Client: How does a nanobody grip a site where lysines, arginine and glutamates lie right beside greasy methionines and aromatic rings? The target is an RNA-binding S4 domain-containing protein from Thermotogales.

Target sequence: MRIDKFLKLSGLIKRRKVSQEMIKAKMVKRNGITLKAGSRISEGDVLEIEFYNKRLKIRVKNLDPKKPEYEVLEETRVWSDSP

Starting nanobody: QVQLQESGGGLVQAGGSLTLSCAVSGLTGRIFTAGWFRQAPGKEREFVAAIYWYSGDTYYTDSVKGRFTISRDNAKNTVFLQMNSLKPEDTAVYYCAAVRGPYDGDPYEEEAYAYWGQGTQVTVSS

In silico complex, binder last:
């Protein structure tokens, strides 16, 4: 499954456009390596994802075509910006 | 401290052009979305244009399509609004807005933006 599709279908990101923008901004890594547009992920992958207010480390549990699942391994608040 | 500094406003005749600039300083991290909003006297502030920083993809309110162009300069952390074919109804205070990313908000909505400029007046005479 492509990383941008996974982020949207898993519910980590509501809009696929935002998923694509964050990948282009180098905010998604696997094993310390920045993922690219079109990168594919596998079950068991550990991803580090940077949001505007937090960093998540997740494990890919499954790649169900309609609702892929993940488990949060670690969450670190980076700073507390609004909105 | 994050600051958004607008410039380029002023008085212009109908049919004229202006370029607004907005320099973003003090931001820890990168701009994810930047936009322009405007408020005419006695009206609510309304969306004008937005840009996703990394792709360069743009969005416009219908009344400015084909006349206004939003762009950015990544090296200067600056967003621009090129306003052509100006009309008296474009008269407003124009506000720059930005958010660091990634932020999963609607670029048309004020709530999607964390940082706002003080505004610059644009006046279009008949």
């Amino acid at each position: 499954m492509r990383i941008d599709k996974f982020l949207k279908l898993s519910g980590l990101i509501k809009r696929r456009k935002v998923s694509q923008e964050m990948i282009k901004a180098k905010m998604v890594k696997r094993n310390g390596i920045t993922l690219k547009a079109g990168s594919r992920i596998s079950e068991g992958d550990v991803l580090e994802i940077e949001f505007y207010n937090k960093r998540l480390k997740i494990r890919v549990k499954n790649l169900d075509p309609k609702k892929p699942e993940y488990e949060v391994l670690e969450e670190t608040r980076v700073w507390s910006d609004s909105p | 401290q994050v600051q958004l500094q607008e410039s380029g406003g002023g008085l212009v005749q109908a049919g004229g052009s202006l370029t607004l600039s907005c320099a973003v300083s003090g931001l820890t991290g990168r701009i994810f979305t930047a936009g322009w909003f405007r408020q005419a006297p006695g009206k609510e502030r309304e969306f004008v244009a937005a840009i996703y920083w990394y792709s360069g993809d743009t969005y416009y309110t219908d009344s400015v399509k084909g006349r206004f162009t939003i762009s950015r300069d990544n090296a200067k952390n600056t967003v621009f609004l090129q306003m052509n074919s100006l009309k008296p109804e474009d008269t407003a205070v124009y506000y720059c807005a930005a958010v660091r990313g990634p932020y999963d908000g609607d670029p048309y909505e004020e709530e999607a933006y964390a940082y706002w400029g003080q505004g610059t007046q644009v006046t279009v005479s008949s």

Consultant: It has to cover the hydrophobic surface while leaving charges paired or solvated. With each chain numbered sequentially, the binder's Phe32 in CDR1 and Pro102 in CDR3 start against target Met22. CDR2 faces target Lys17 and Glu21, while binder Asp104 and Asp106 pair with target Arg15. Every structure and binding effect here, however plausible, is computed rather than measured.

Client: What do Ser55Gly in CDR2 and Gly101Asn in CDR3 do?

Consultant: They are predicted to be tolerated, with no clear gain. Gly55 gives up serine's side-chain hydrogen bond to target Glu21. Asn101 bonds to the backbone of target Tyr52, but binder Pro102 loses its own bond there. Gains and losses may cancel, and the starting design remains the current lead.

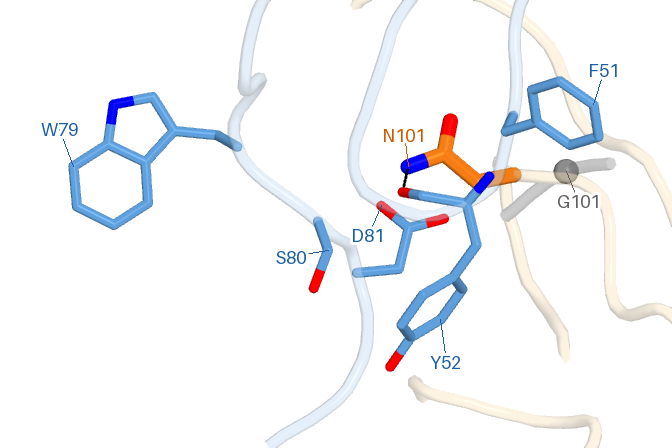
Gly101Asn near target Tyr52 and Asp81, with the old side chain gray, the new one orange and target residues blue. These views use one predicted model apiece and draw its polar contacts as dashes; the text goes by what most predictions agree on, which may be fewer bonds.

Client: What about Leu27Tyr in CDR1, with Tyr103Ile and Ala114Met in CDR3?

Consultant: This mutant is predicted to boost binding and becomes the current lead. Ile103 rests on target Tyr52 as the tyrosine does, and Met114 joins it, whereas alanine only grazes the target's tail. Tyr27 hardly reaches the target. Extra hydrophobic cover on that ring may help, though no swap is isolated.

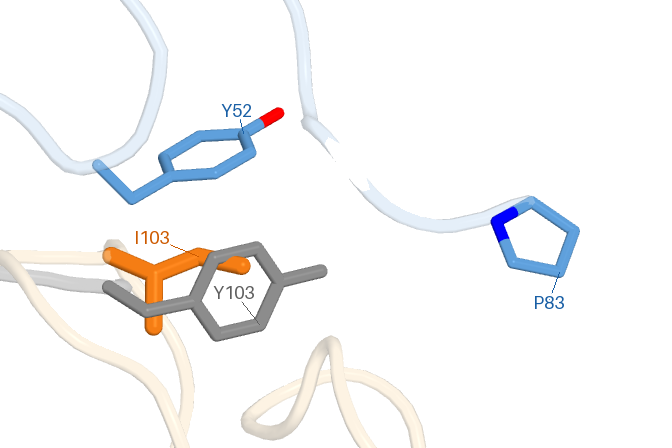
Tyr103Ile beside target Tyr52 and Pro83.

Client: And Phe32Tyr in CDR1 with Tyr52Arg in CDR2?

Consultant: The pair is expected to hurt badly, and no reliable pose emerges. In the current lead, Phe32 lies against target Met22 and Met27, and binder Tyr52 against target Lys17 and Glu21. A hydroxyl among methionines, or a positive charge beside lysine, could be responsible.

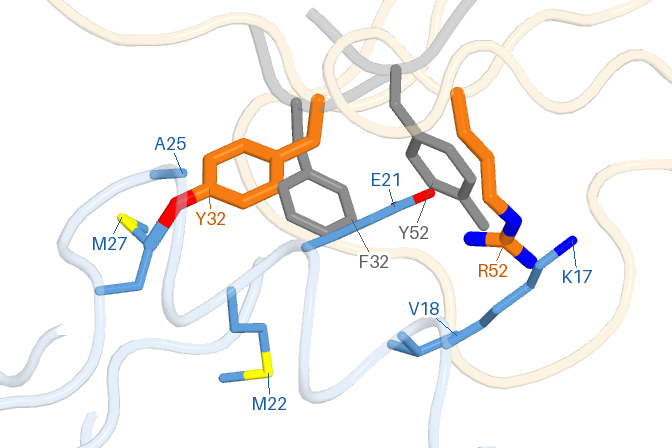
Phe32Tyr and Tyr52Arg with target Lys17, Glu21, Met22 and Met27.

Client: How does Gly101Pro fare?

Consultant: The modelled interface deteriorates sharply. Proline adds contact with target Tyr52, but neighbouring binder Pro102 loses its backbone hydrogen bond to that residue and its contact with target Phe51. The rigid ring probably forbids a loop shape that glycine allows.

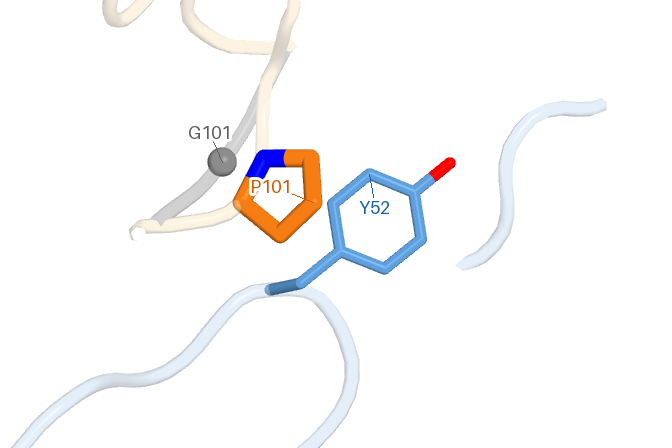
Gly101Pro beside target Tyr52, with the old binder laid onto the new pose.

Client: What about Gly105His, further along CDR3?

Consultant: It is predicted to be very damaging. Histidine, like glycine, only skims target Arg15 and Val18. Binder Arg30 and Phe32 both lose contact with target Met27, but the local contacts don't explain the result.

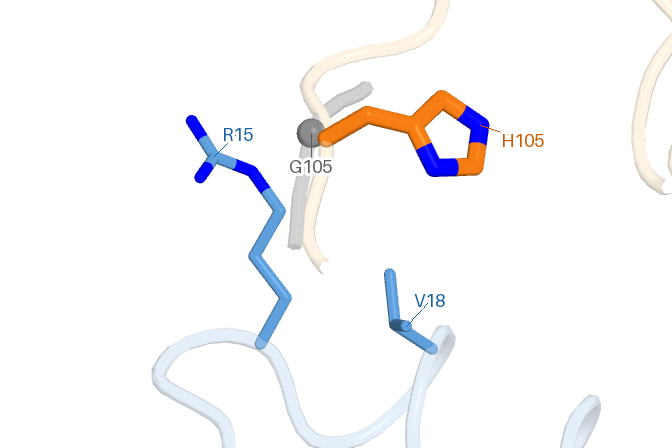
Gly105His near target Arg15 and Val18.

Client: Suppose Arg30Leu in CDR1 comes with Pro102Asn and Ile103Gln?

Consultant: That is predicted to diminish binding greatly. Leu30 lacks arginine's contact with target Met27 and its salt bridge to Glu50. Asn102 keeps its backbone bond but leaves target Met27, Glu50 and Phe51, while Gln103 stays on target Tyr52. Polar amides may be a poor match for this greasy patch.

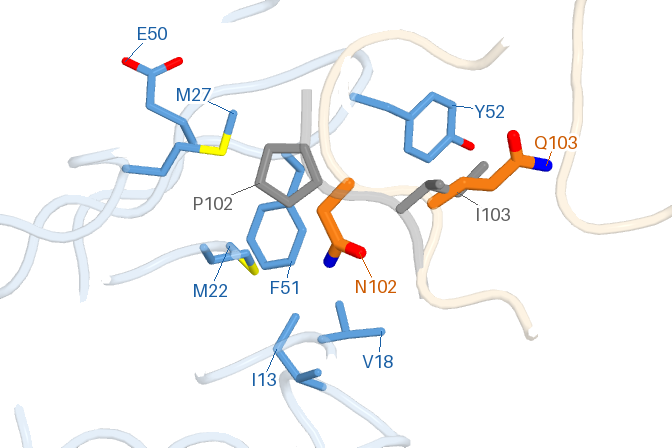
Pro102Asn and Ile103Gln with target Met22, Met27, Phe51 and Tyr52.

Client: What happens with Tyr52Leu, Ser55Thr and Tyr59Glu, all in CDR2?

Consultant: They are expected to hurt severely. Leu52 and Thr55 retain their predecessors' partners, and Glu59 gains salt bridges to target Arg15 and Lys17. However, binder Asp57 loses its bridge to that lysine, and binder Ile103 leaves target Tyr52. New charge pairs may just displace existing ones.

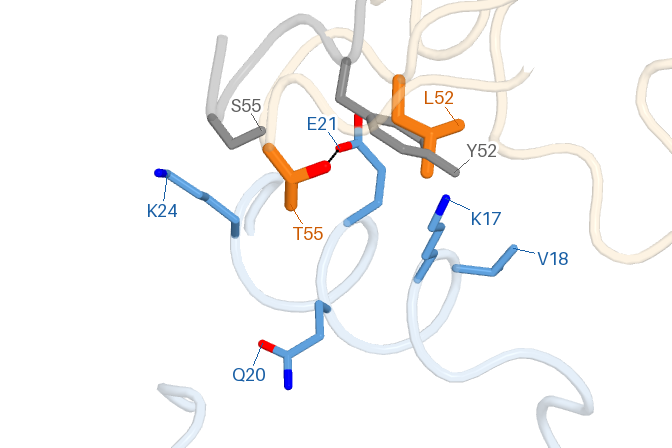
Ser55Thr and Tyr52Leu with target Lys17, Gln20 and Glu21.

Client: And Tyr54Phe, in the same loop?

Consultant: It is predicted to diminish binding. Either ring sits on target Ala25, so the contacts don't show why removing the hydroxyl matters.

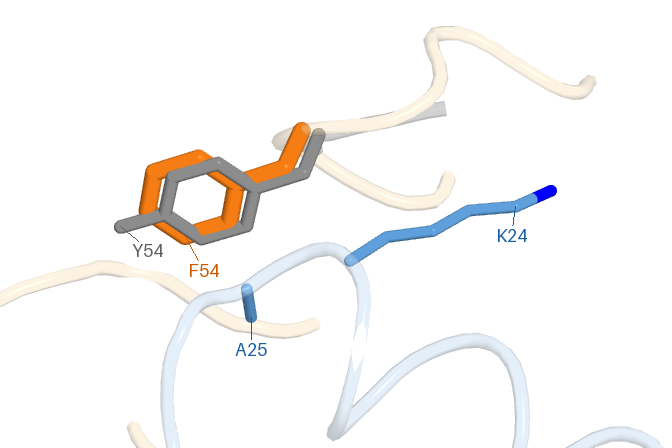
Tyr54Phe beside target Lys24 and Ala25.

Client: What does Gly101Arg do?

Consultant: It is predicted to be highly damaging. Where glycine makes only glancing contact, arginine forms a salt bridge with target Glu50 and lies along Phe51, Tyr52 and the target's tail. Binder Met114 loses its hold on target Tyr52, so the added bulk may disturb better packing nearby.

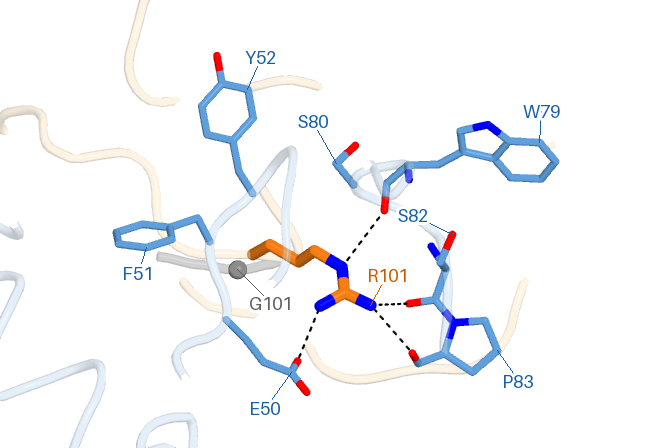
Gly101Arg among target Glu50, Phe51, Tyr52 and Ser80.

Client: And its neighbour, Pro102Val?

Consultant: The modelled interface improves, making this the current lead. Valine keeps proline's contacts with target Met22, Met27, Glu50 and Phe51, and its backbone bond to target Tyr52. Unlike proline, it has a backbone NH to donate, and a second backbone bond appears, to target Glu50. Better pairing with that strand probably explains the gain.

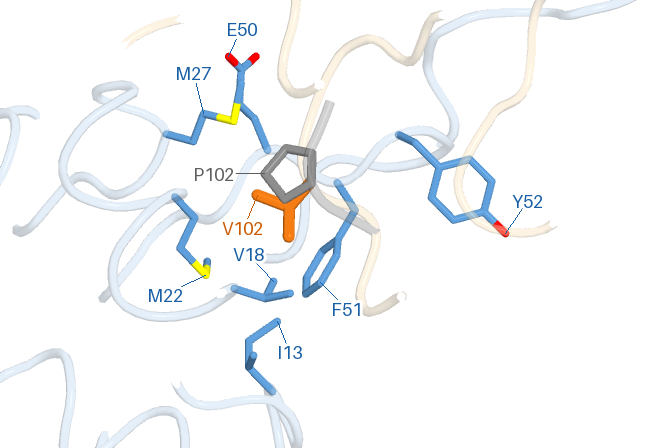
Pro102Val against target Met22, Met27, Glu50, Phe51 and Tyr52.

Client: What about Ile103Leu with Asp104Glu?

Consultant: Together they are expected to hurt considerably. Leu103 still touches target Tyr52. Glu104 still bonds to the backbone of target Lys14 and Arg15, but loses the salt bridge and the bond from its own backbone to that arginine. One extra methylene may spoil the fit despite preserving the charge.

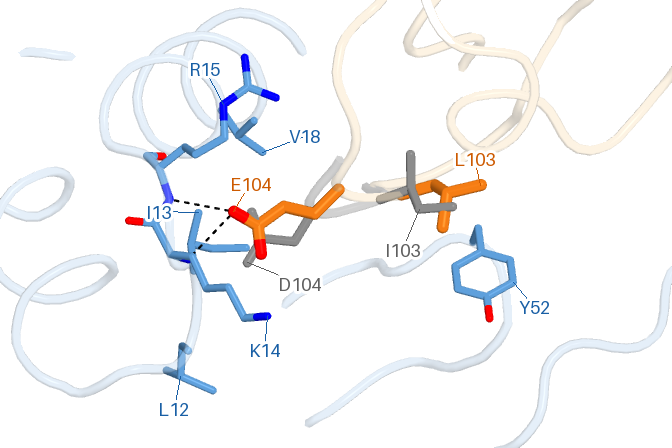
Asp104Glu and Ile103Leu with target Lys14, Arg15 and Tyr52.

Client: How about Arg100Leu with Gly105Leu in CDR3?

Consultant: This mutant is predicted to be advantageous and becomes the current lead. Leu100 gives up arginine's contact with target Trp79 and salt bridge to Asp81, and neither leucine does more than brush the target. Binder Glu109 gains a bridge to target Arg15. The benefit may come indirectly through loop shape, but the contacts leave that open.

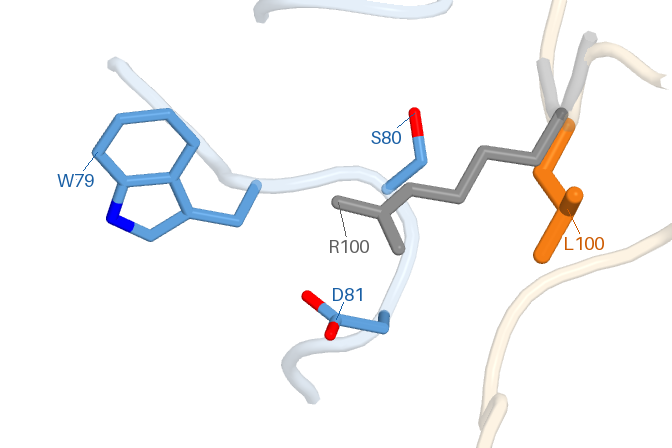
Arg100Leu near target Trp79, Ser80 and Asp81.

Client: What follows from Gly101Leu, Asp104Gln and Asp106Trp?

Consultant: They are predicted to diminish binding drastically, leaving no trustworthy pose. Two carboxylates that pair with target Arg15 disappear while position 101 gains bulk, and either change could contribute.

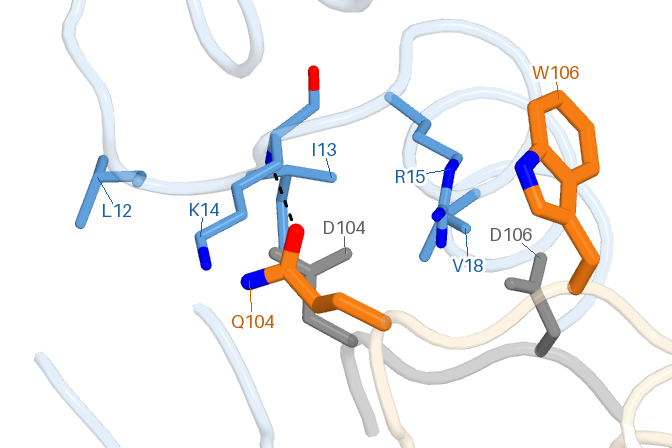
Asp104Gln and Asp106Trp with target Ile13, Lys14 and Arg15.

Client: And one swap in each loop: Tyr27Asn, Asp57His and Val99Phe?

Consultant: The modelled interface deteriorates markedly. His57 touches target Lys17 without aspartate's salt bridge. Phe99 meets target Tyr52 as valine does, and Asn27 scarcely reaches the target. Binder Val102 also loses its backbone bond to target Glu50, so the cost may be spread across loops.

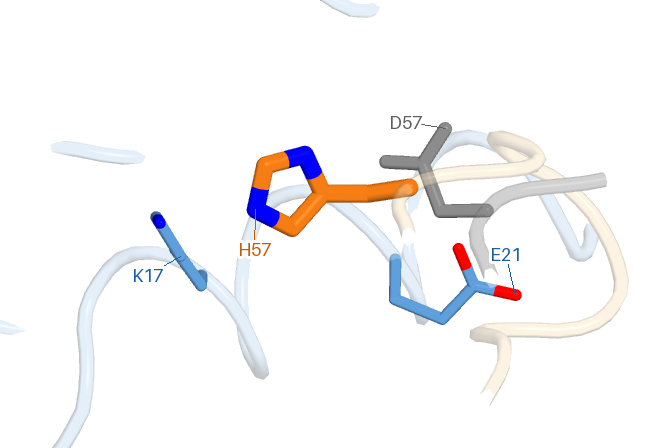
Asp57His beside target Lys17 and Glu21.

Client: What about Leu100Arg, Val102Ser and Asp104Glu?

Consultant: The combination is predicted to be very damaging. Arg100 regains its bridge to target Asp81, but Glu104 lacks the one to target Arg15. Ser102 keeps both backbone bonds yet loses contact with target Met27 and Phe51. Strand pairing may need hydrophobic packing alongside it, though the other swaps cloud that reading.

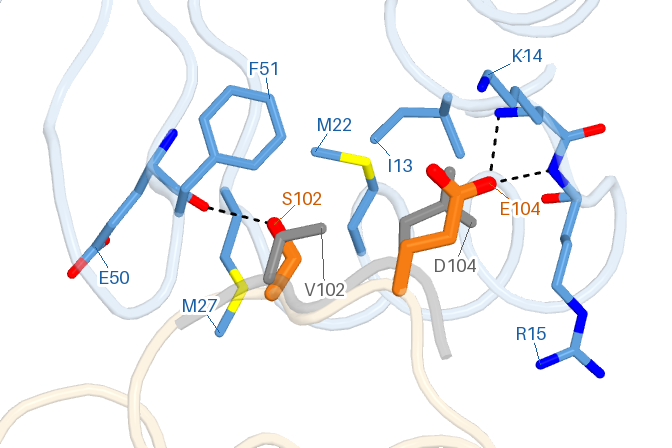
Val102Ser and Asp104Glu with target Arg15, Met22, Met27 and Phe51.

Client: How do Tyr27Ser, Tyr54Asp and Leu100His fare?

Consultant: They are predicted to be tolerated, about level with the current lead, which stays. Binder positions 27 and 100 have little or no target contact either way. Asp54 keeps contact with target Ala25 and adds Lys24, whose positive charge may suit it.

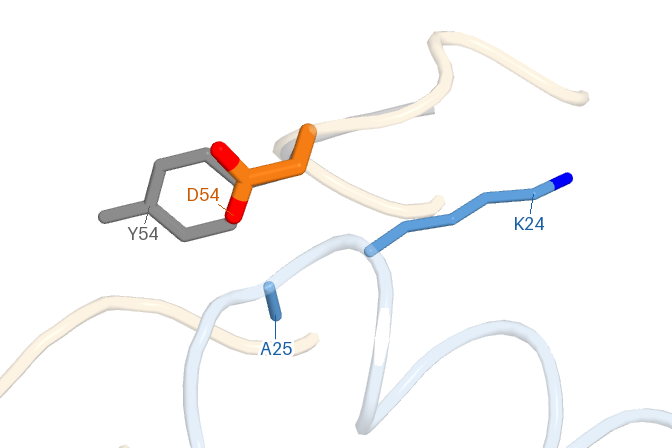
Tyr54Asp beside target Lys24 and Ala25.

Client: And Arg30Phe with Tyr52Lys?

Consultant: These are expected to hurt greatly, and the complex has no dependable pose. In the current lead, Arg30 lies along target Lys26 and Met27, where a rigid ring might fit poorly. Lys52 would replace aromatic packing with a like charge beside target Lys17.

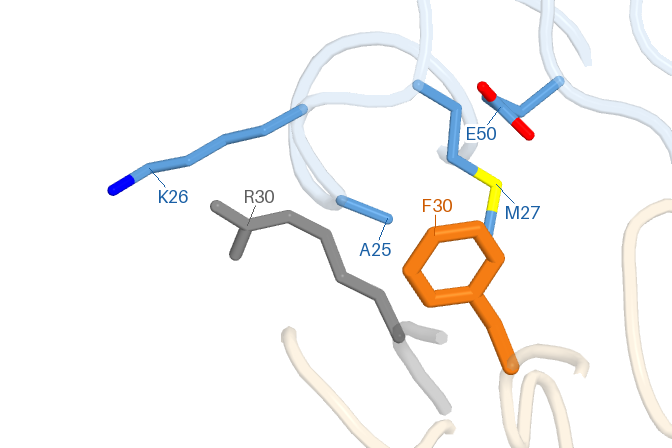
Arg30Phe with target Lys26, Met27 and Glu50.

Client: What do Gly101Arg, Val102Pro and Ile103Tyr do together?

Consultant: The modelled interface deteriorates steeply. Arg101 bridges to target Glu50 but approaches the like charge of target Arg55. Tyr103 stays on target Tyr52, while Pro102 has neither of valine's backbone bonds. The loop seems to slip from the target's strand.

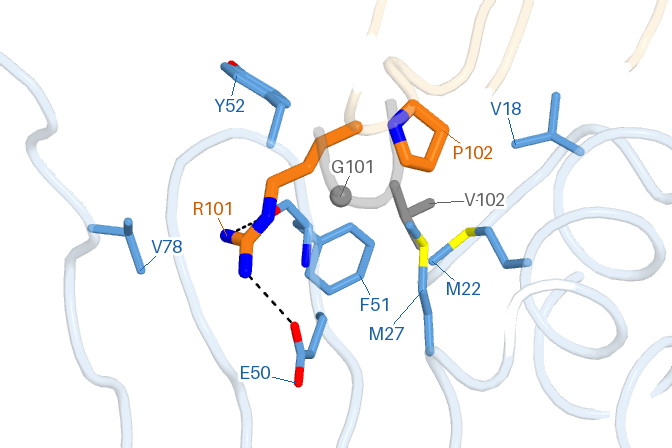
Val102Pro and Gly101Arg with target Met22, Glu50, Phe51 and Tyr52.

Client: And Phe32Arg, Val102Ile and Asp104Leu?

Consultant: They are predicted to be severely damaging, with no credible pose. Arg32 would bring charge to the target's methionines, and Leu104 cannot make aspartate's side-chain bonds to target Lys14 and Arg15. The effect of the milder Ile102 can't be separated from theirs.

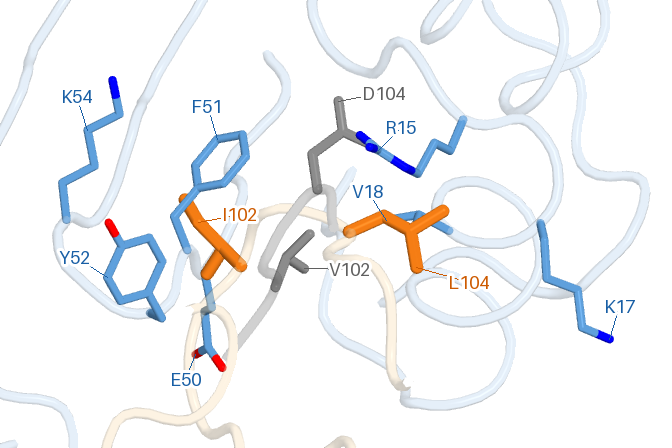
Val102Ile and Asp104Leu near target Arg15, Glu50 and Phe51, with the mutant laid onto the earlier design's pose.

Client: Which design comes out best overall?

Consultant: The one carrying Leu27Tyr, Arg100Leu, Pro102Val, Tyr103Ile, Gly105Leu and Ala114Met. It is predicted to bind far better than the starting nanobody, with a confidently modelled interface.

Its sequence: QVQLQESGGGLVQAGGSLTLSCAVSGYTGRIFTAGWFRQAPGKEREFVAAIYWYSGDTYYTDSVKGRFTISRDNAKNTVFLQMNSLKPEDTAVYYCAAVLGVIDLDPYEEEAYMYWGQGTQVTVSS

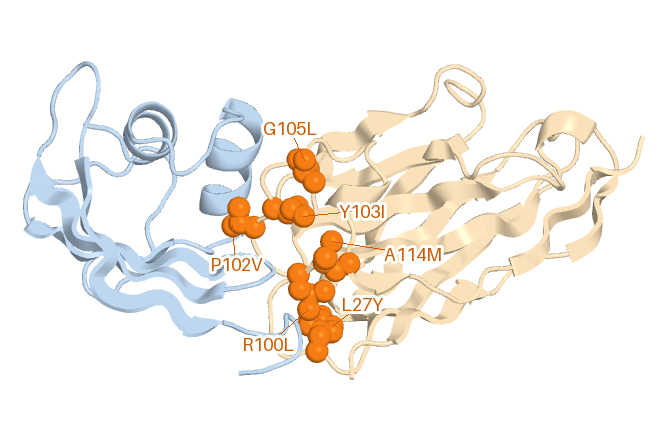
The whole final complex, with the target pale blue, the binder pale orange and side chains that differ from the start as orange spheres.

Client: So what does this target want from a binder?

Consultant: The predictions favor a hydrophobic centre with closely fitted charges around it. Binder position 102 suits a compact nonpolar residue such as valine, whose backbone can pair with target Glu50 and Tyr52. It shares the target's methionines with binder Phe32, while binder Val99, Ile103 and Met114 surround target Tyr52.

Around that centre, they favor binder Asp104, Asp106 and Glu109 at target Arg15, binder Tyr52 and Asp57 at target Lys17, and binder Arg30 along target Met27, though that evidence comes from contacts and combined swaps. Binder positions 27 and 100 look permissive.

They argue against proline or arginine at binder position 101, histidine at 105 and phenylalanine at 54. Less directly, they disfavor positive charge at 52, polar groups at 32 or 102, and any of the replacements tried for Asp104, even glutamate.